# Reshaping a nanobody's interface with CbpM

The target was CbpM, a putative chaperone-modulator protein from Legionella jordanis, and the binder was a nanobody. All structures and outcomes described here came from computation, and none was measured.

Target sequence: MTRENKESGVLEGEDFFYLSLQQVSCSFGVSEKIIFDILDEGIVETQFNENKELQFDSEAIGRIRMVLRLHQDLGVNFPGAALALQLLQEIERLENLLSQK

Starting nanobody: EVQLQASGGGLVQAGGSLRLSCAASRSISIGNFNGWYRQAPGKQRELVASILLPDFFYYPDSVKGRFAISRDNAENTVYLQMNSLKPEDTAVYYCNTIDSSGREFWGQGTQVTVSS

The two are predicted to dock like this:
């Protein structure tokens, strides 16, 4: 099963895309080294295209966006932002379990 | 497609107060990050208040003690209470949400004008 099937569910192309490392760097206005520093915190599974180049789906981009928001706007260092992201995910998981019937 | 609706702006004298509201459409939960930003003519957009779930608040020094952000999850609405307003607070105010999937949404903006 290719990731293209998951990413091609939105026909207008707004949410169906992969970005390269350079595109993520340019999109967020940060160096590629900063993106690697964020990835080193283990917030997303790395993915590669057919040419074995790093690619980022919408989930990875969203998680990177949150880390950068916490870092740039709130002054949280990258390890703290990654921890916050993991805790937010755990809160969501627990809230879903509590809402089950 | 209006996904976040900011309202409550207006003209107010220095020292006065305003309360802004940001109502999210039913198709969006106000998410893990909720913030208010402002942009004055010729300036860059800047954060003035945020909530990170569960209730971690952040304010820059320029508004700390004067502005307060709050959230009502049942009404899917985020608020900004602005007190002791100054002419330099004059700007278009925008609300922002980043949901649990990391998708970002912005409101249209509401003008706040503080006269001396």
């Amino acid at each position: 099963m290719t990731r293209e099937n998951k990413e091609s569910g939105v026909l207008e192309g707004e949410d169906f895309f992969y970005l390269s490392l350079q595109q993520v760097s340019c999109s967020f206005g940060v160096s590629e080294k900063i993106i690697f520093d964020i990835l080193d915190e283990g917030i997303v599974e790395t993915q590669f295209n057919e040419n074995k180049e790093l690619q980022f789906d919408s989930e990875a981009i969203g998680r990177i966006r949150m880390v950068l928001r916490l870092h740039q706007d709130l002054g949280v260092n990258f390890p703290g932002a990654a921890l916050a992201l993991q805790l937010l995910q755990e809160i969501e998981r627990l809230e879903n379990l509590l809402s089950q019937k | 497609e209006v996904q976040l609706q900011a309202s409550g702006g207006g003209l107010v004298q220095a020292g006065g107060s305003l309360r802004l509201s940001c109502a999210a459409s039913r198709s969006i939960s106000i998410g893990n990050f909720n913030g208010w930003y402002r942009q004055a003519p010729g300036k860059q957009r800047e954060l003035v208040a945020s909530i990170l779930l569960p209730d971690f608040f952040y304010y820059p020094d320029s508004v700390k003690g004067r502005f307060a952000i709050s959230r009502d999850n049942a009404e899917n609405t985020v608020y900004l209470q602005m007190n002791s307003l100054k002419p330099e607070d004059t700007a278009v105010y925008y609300c922002n949400t980043i949901d649990s999937s990391g998708r970002e949404f912005w409101g249209q903006g509401t003008q706040v004008t503080v006269s001396s």

Residues are numbered sequentially along each chain, not by an antibody convention. Target residues are always identified as such, and all others belong to the nanobody.

The starting design sat against a helical surface, using its framework and its binding loops, CDR1, CDR2 and CDR3. Target Arg69 received hydrogen bonds from Tyr37 and Asn96, formed a salt bridge with Glu104, and lay against Phe33 and Ile98. The backbone of Gly102 hydrogen-bonded to target Arg65, while framework residues Tyr37 and Leu47 met target Asp73. In CDR2, Tyr58 rested on target Leu74, and Leu52 and Leu53 on target Leu88.

Each trial mutated the working design, the best one found up to that point, and was compared with it.

## CDR1 and CDR3 along the helices

Trial 1 combined Phe33Ile, Ile98Gln and Glu104Tyr, and the variant was predicted to bind much more weakly. The original side chains had all met target Arg69, with Phe33 and Ile98 also covering target Met66. The variant could not be placed reliably, so its contacts were unknown. Disturbing the surroundings of the arginine was a plausible cause, but no single mutation could be blamed. The starting design was retained.

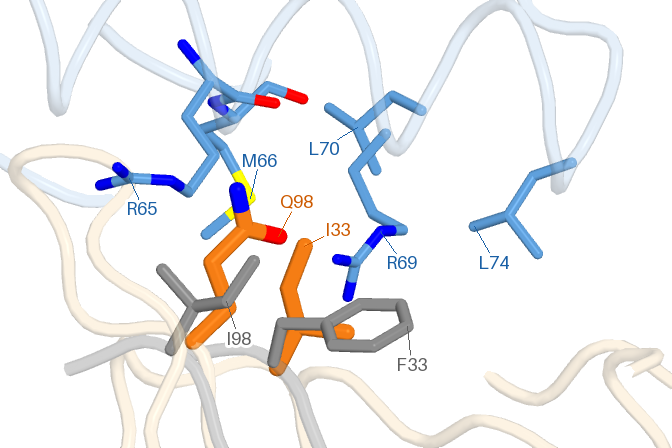
Ile98Gln and Phe33Ile are shown with old side chains in gray, new ones in orange, and target Arg65, Met66, Arg69, Leu70 and Leu74 in blue. Dashes in these pictures mark polar contacts in a single prediction; a bond that most other predictions lack is treated as absent in the text.

Trial 2 introduced Gly31Ala, Asp99Asn and Ser101Arg, which gave tighter predicted binding. Gly31 had made no lasting contact, whereas alanine reached target Leu88 and Glu92. Asn99 only grazed target Met66, and Arg101 brushed target Glu59, Gly62, Arg63 and Gln89. Nearby, Ile30 settled on target Ile91, Ser29 hydrogen-bonded to target Glu95, and the Ser100 backbone bonded to target Gln89. Added packing and a more positive loop near target glutamates may both have helped. The mutations entered the working design together.

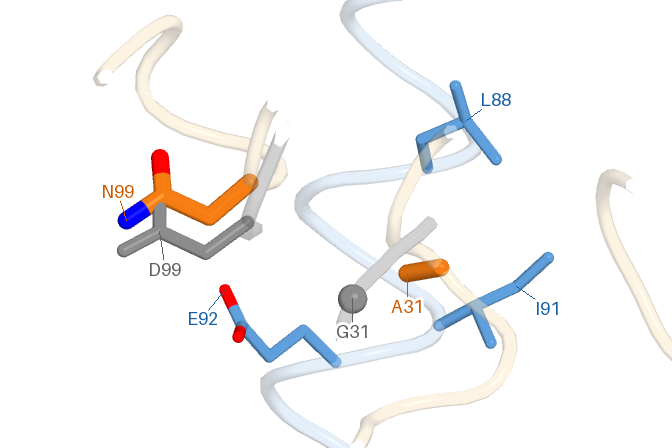
Gly31Ala and Asp99Asn are shown with target Leu88, Ile91 and Glu92.

Trial 3 made Ser100Glu alone, and predicted binding became far weaker. Serine had lain against target Gln89 and Glu92 and hydrogen-bonded to each. No dependable pose emerged for the variant, but a negative charge placed beside target Glu92 would probably be repelled. Serine stayed.

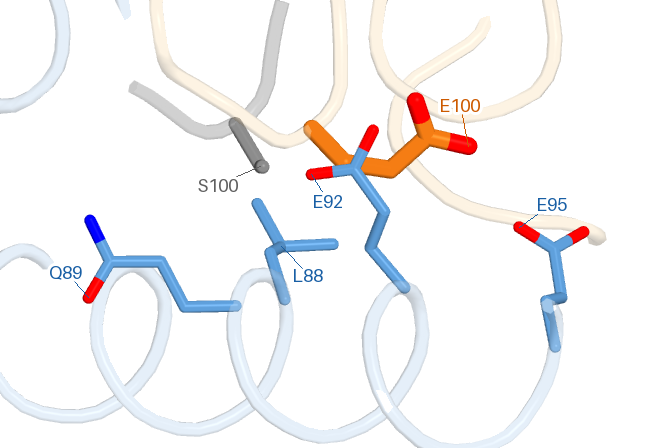
Ser100Glu is shown with target Leu88, Gln89, Glu92 and Glu95.

## CDR2 and the neighboring loops

In trial 4, Leu52Thr, Asn96Asp and Glu104Val produced a variant expected to bind much more weakly. Leu52 had covered target Leu88, Asn96 had bonded to target Arg69, and Glu104 had paired with target Arg65 and Arg69. The new arrangement was too uncertain to read. Because a hydrophobic contact and a polar network were altered at once, their contributions could not be separated, and the set was dropped.

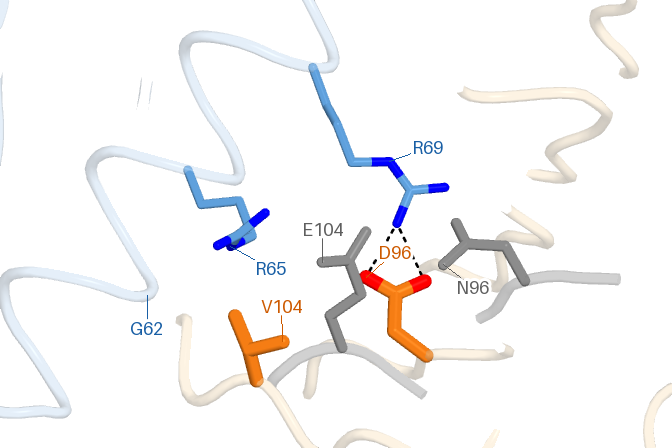
Glu104Val and Asn96Asp appear with target Gly62, Arg65 and Arg69.

Trial 5 brought Ala31Val, Phe56Met and Tyr58Phe, leaving predicted binding about the same. Val31 added a contact with target Ile91, while Ile30 shifted from that residue to target Glu95. Phe58 still rested on target Leu74, Met56 lost the faint contact Phe56 had made there, and Ser100 lost its packing. Gains and losses may have cancelled, and the working design stood.

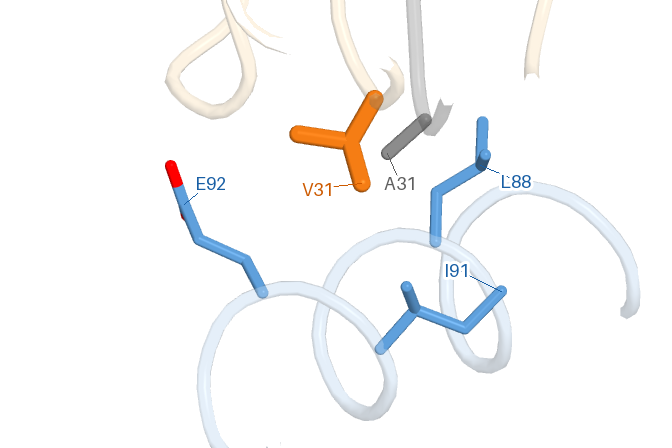
Ala31Val appears with target Leu88, Ile91 and Glu92.

Trial 6 tested Arg101Val, and the nanobody was predicted to bind more weakly. Either side chain only skimmed target Gly62, Arg63 and Gln89, though arginine also approached target Glu59. Such slight contacts explained little. Charges interact over a distance, however, so arginine may have been attracted to the target's nearby glutamates. It was kept.

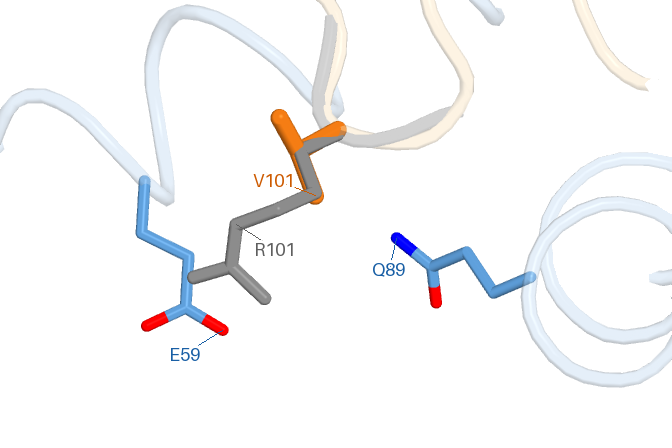
Arg101Val is drawn with target Glu59 and Gln89.

## CDR1 and the target's hydrophobic surface

Trial 7 tested Phe33Leu, and the nanobody was predicted to bind more tightly. Phenylalanine had contacted target Arg69 and Leu74, whereas leucine kept only the arginine. Phe56 now settled against target Leu74, and Ser100 exchanged packing against target Glu92 for target Leu88. A smaller, still hydrophobic side chain may have let its neighbors seat better, a reminder to look beyond the mutated residue. Leu33 joined the working design.

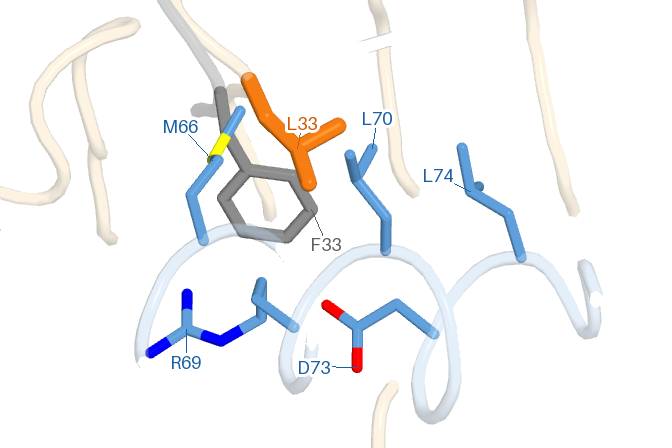
Phe33Leu is drawn with target Met66, Arg69, Leu70, Asp73 and Leu74.

With Ile30Arg, Leu53Asn and Arg103Phe, trial 8 gave much weaker modelled binding. Arg30 preserved the backbone hydrogen bond to target Glu95 and lay along that residue, but left target Ile91. Asn53 lost leucine's light contact with target Leu88 and Ile91, and Ile98 came away from target Arg69. Position 103 had no stable partner before or after. Uncovering the hydrophobic patch around target Ile91 was a likely contributor, and the variant was discarded.

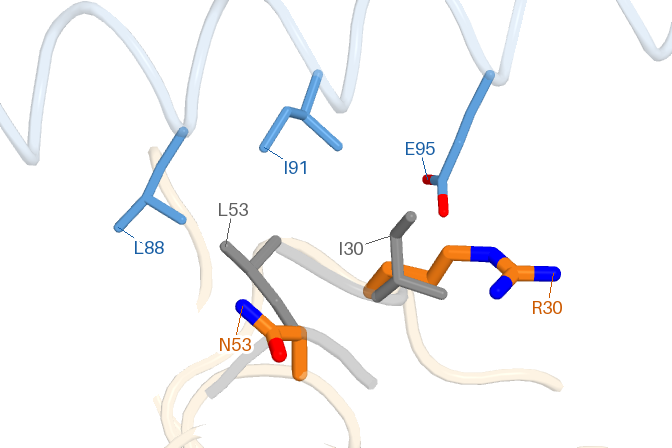
Ile30Arg and Leu53Asn are shown with target Leu88, Ile91 and Glu95.

Trial 9 combined Ala31Gly, Leu33Phe and Asn99Ser, and predicted binding weakened sharply. Gly31 gave up target Leu88 and Glu92, and the Ile30 backbone lost its bond to target Glu95. Phe33 added target Met66, but Phe56 no longer lay against target Leu74, and Ser99 found no consistent contact. The result agreed with trials 2 and 7, whose changes it largely undid at these positions, without isolating any mutation. Nothing was carried forward.

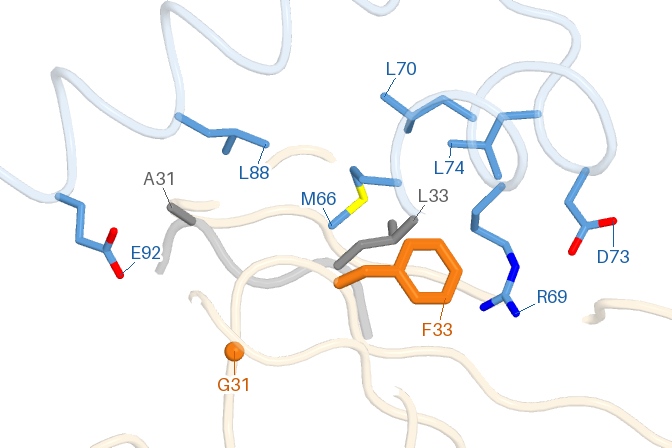
Leu33Phe and Ala31Gly are shown with target Met66, Arg69, Leu74, Leu88 and Glu92.

## CDR3 and its flanking contacts

Trial 10 made Leu52Ile, Asn99Leu and Ser100Gly, and the result was predicted to bind far more weakly. Ile52 still met target Leu88, and Leu99, like asparagine, only grazed target Met66. Gly100 lost serine's close packing and its hydrogen bonds to target Gln89 and Glu92. Glycine has no side chain and makes a backbone more flexible, which may have loosened the loop, although the other mutations could have contributed. The set was rejected.

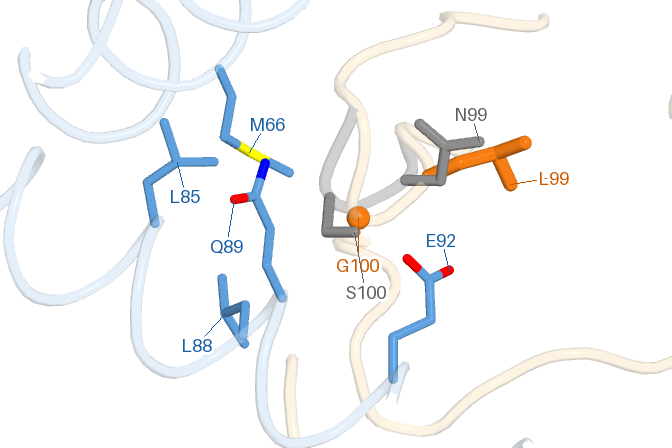
Ser100Gly and Asn99Leu appear with target Met66, Leu85, Leu88, Gln89 and Glu92.

Glu104Tyr, in trial 11, left computed binding essentially unchanged. Tyrosine stayed against target Arg65 but could not form glutamate's salt bridges with target Arg65 and Arg69, and the Ser100 backbone lost target Gln89. In possible compensation, Leu33 gained target Leu70 and Leu74, and Ser50 bonded to the backbone of target Asp73. The salt bridges thus appeared replaceable, which suggested that this mutation alone did not explain trial 1. Glu104 remained.

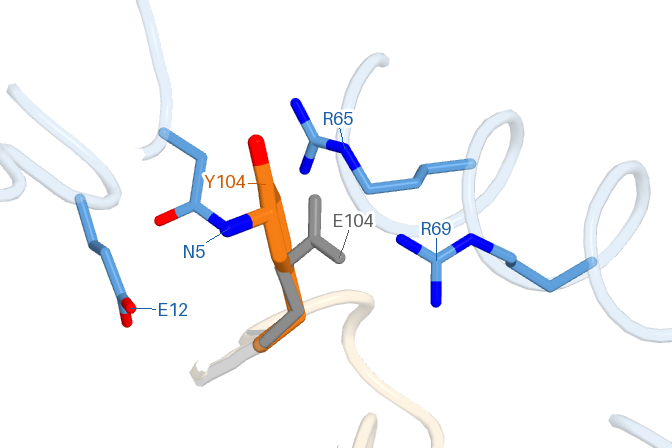
Glu104Tyr appears with target Asn5, Glu12, Arg65 and Arg69.

Trial 12 joined Ala31Leu, Tyr58Ile and Ile98Val, with weaker predicted binding. Leu31 moved off target Leu88 onto target Ile91, which Ile30 lost, and the hydrogen bonds from Ser29 and Ile30 to target Glu95 disappeared. Ile58 kept target Leu74, while the shorter Val98 no longer reached target Arg65. Crowding in CDR1 and reduced packing in CDR3 were both possible causes. The working design was left as it was.

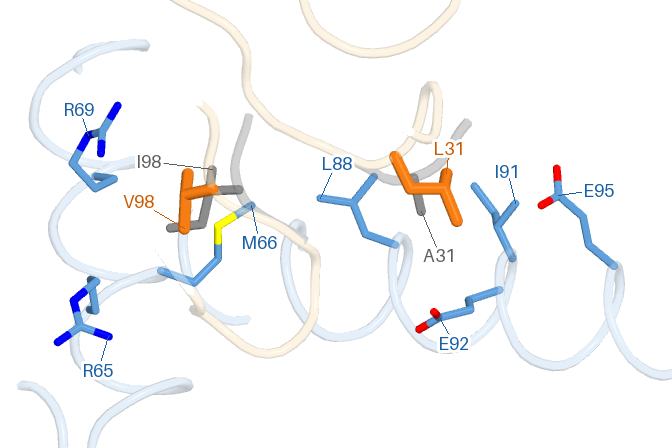
Ala31Leu and Ile98Val are drawn with target Arg65, Met66, Arg69, Leu88, Ile91, Glu92 and Glu95.

## From target Asp73 across to target Glu92

Trial 13 introduced Tyr58Asn, and the design was expected to bind more tightly. Tyrosine had simply rested on target Leu74. Asparagine kept that contact, reached target Asp73 and hydrogen-bonded to its backbone. Ser50 bonded to the same backbone, and Leu33 gained target Leu70 and Leu74. Those neighboring gains had also appeared in trial 11 without a net benefit, so the short amide's own hydrogen bond was a reasonable explanation. Asn58 was adopted.

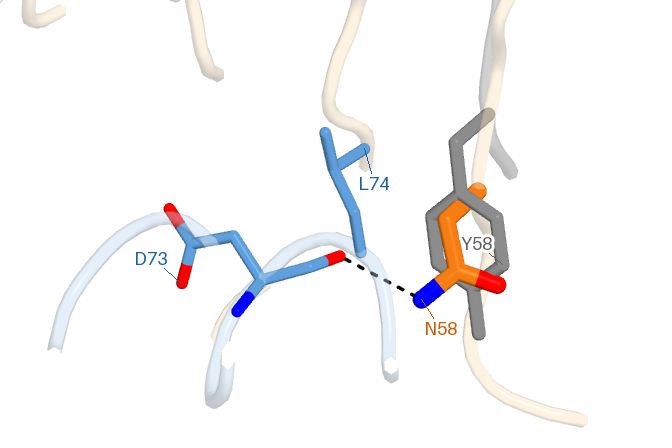
Tyr58Asn is drawn with target Asp73 and Leu74.

In trial 14, Ile28Leu, Pro54Lys and Ser100Val together tightened predicted binding. Val100 remained against target Leu88 and Gln89 but lost the hydrogen bonds serine had made. Leu28 lightly touched target Glu95, and position 54 stayed without a regular partner. Ser29 gained packing against target Glu92, and Ile30 against target Glu95. Valine may have suited the neighboring target leucine, or CDR1 may have seated better. The whole set passed into the working design.

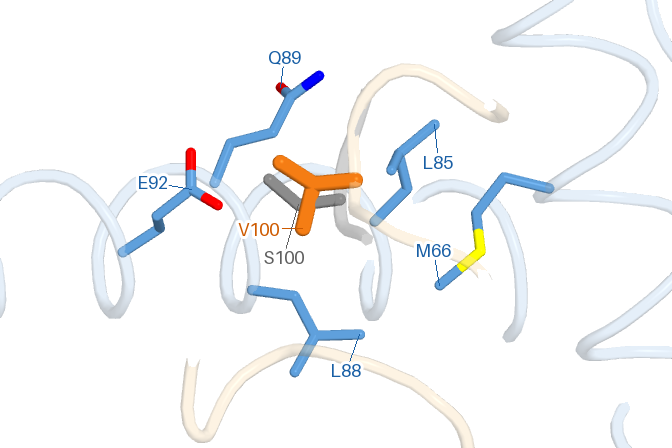
Ser100Val is shown with target Met66, Leu85, Leu88, Gln89 and Glu92.

Trial 15 made Glu104Asp, and modelled binding stayed about level. The shorter acid preserved the salt bridge with target Arg69 but no longer lay against target Arg65, and Tyr37 lost its hydrogen bond to target Arg69. Position 104 again seemed tolerant, but with no clear gain, glutamate was retained.

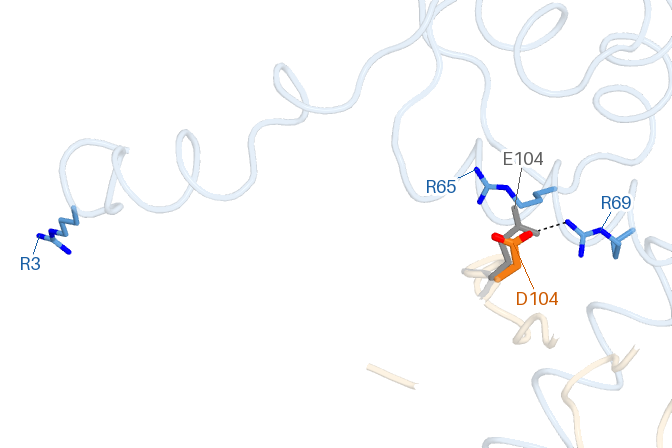
Glu104Asp is shown with target Arg3, Arg65 and Arg69.

After Leu33Gln in trial 16, the nanobody was predicted to bind much more weakly. Leucine had nestled among target Arg69, Leu70 and Leu74. Glutamine traded that packing for a hydrogen bond to target Asp73, which gained a bond from Asn58 but lost the one from Tyr37. Ser29 and Ile30 also lost packing, though Val100 gained contacts. New hydrogen bonds apparently could not repay the cost of putting a polar amide in a largely hydrophobic site. Leucine stayed.

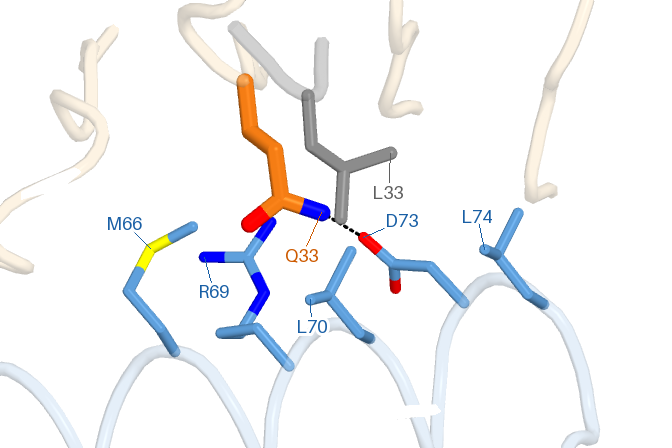
Leu33Gln appears with target Met66, Arg69, Leu70, Asp73 and Leu74.

Trial 17 tested Val100Tyr, which made no clear difference to predicted binding. Tyrosine kept target Gln89 and exchanged target Leu88 for target Glu92, which lost a salt bridge with Arg101. Tyr37 lost its bond to target Arg69 but settled against target Asp73, and Ala31 gained target Ile91. The site seemed to have room for a large neutral side chain, but the mutation was not taken up.

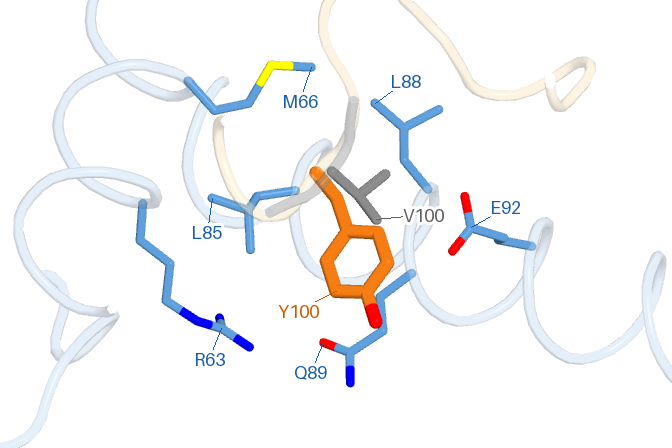
Val100Tyr appears with target Arg63, Met66, Leu85, Leu88, Gln89 and Glu92.

## The whole interface

The best design overall came from trial 14. It carried Ile28Leu, Gly31Ala, Phe33Leu, Pro54Lys, Tyr58Asn, Asp99Asn, Ser100Val and Ser101Arg. Its interface was modelled with confidence, and it was predicted to bind far more tightly than the starting design.

Final nanobody: EVQLQASGGGLVQAGGSLRLSCAASRSLSIANLNGWYRQAPGKQRELVASILLKDFFNYPDSVKGRFAISRDNAENTVYLQMNSLKPEDTAVYYCNTINVRGREFWGQGTQVTVSS

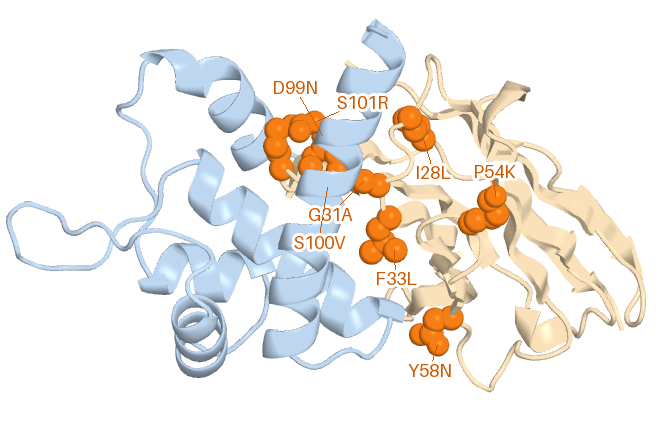
The final complex is shown with the target in pale blue, the nanobody in pale orange, and side chains that differ from the start as orange spheres.

The predictions favored a binder that covered two neighboring helical patches. Around target Arg69, Asp73 and Leu74, they preferred leucine at position 33 to either phenylalanine or glutamine, and at position 58 a short amide able to bond to the target's backbone. Tyr37, Ser50, Asn96 and Ile98 supplied hydrogen bonds and packing there, although none was mutated alone. Position 104 accepted glutamate, aspartate or tyrosine.

Along target Leu88 to Glu95, the favored designs had hydrophobic residues at positions 30, 52 and 53, a small nonpolar side chain at 31, and CDR1 hydrogen bonds to target Glu95. Position 100 accommodated uncharged side chains of quite different sizes, and position 101 did better with positively charged arginine than with valine.

The clearest things the predictions advised against were glutamate at position 100 and polar glutamine at 33. With less certainty, because the mutations came in groups, they also disfavored glycine at 31 or 100, leucine at 31, polar replacements at 30 and 53, and changing several partners of target Arg69 at once.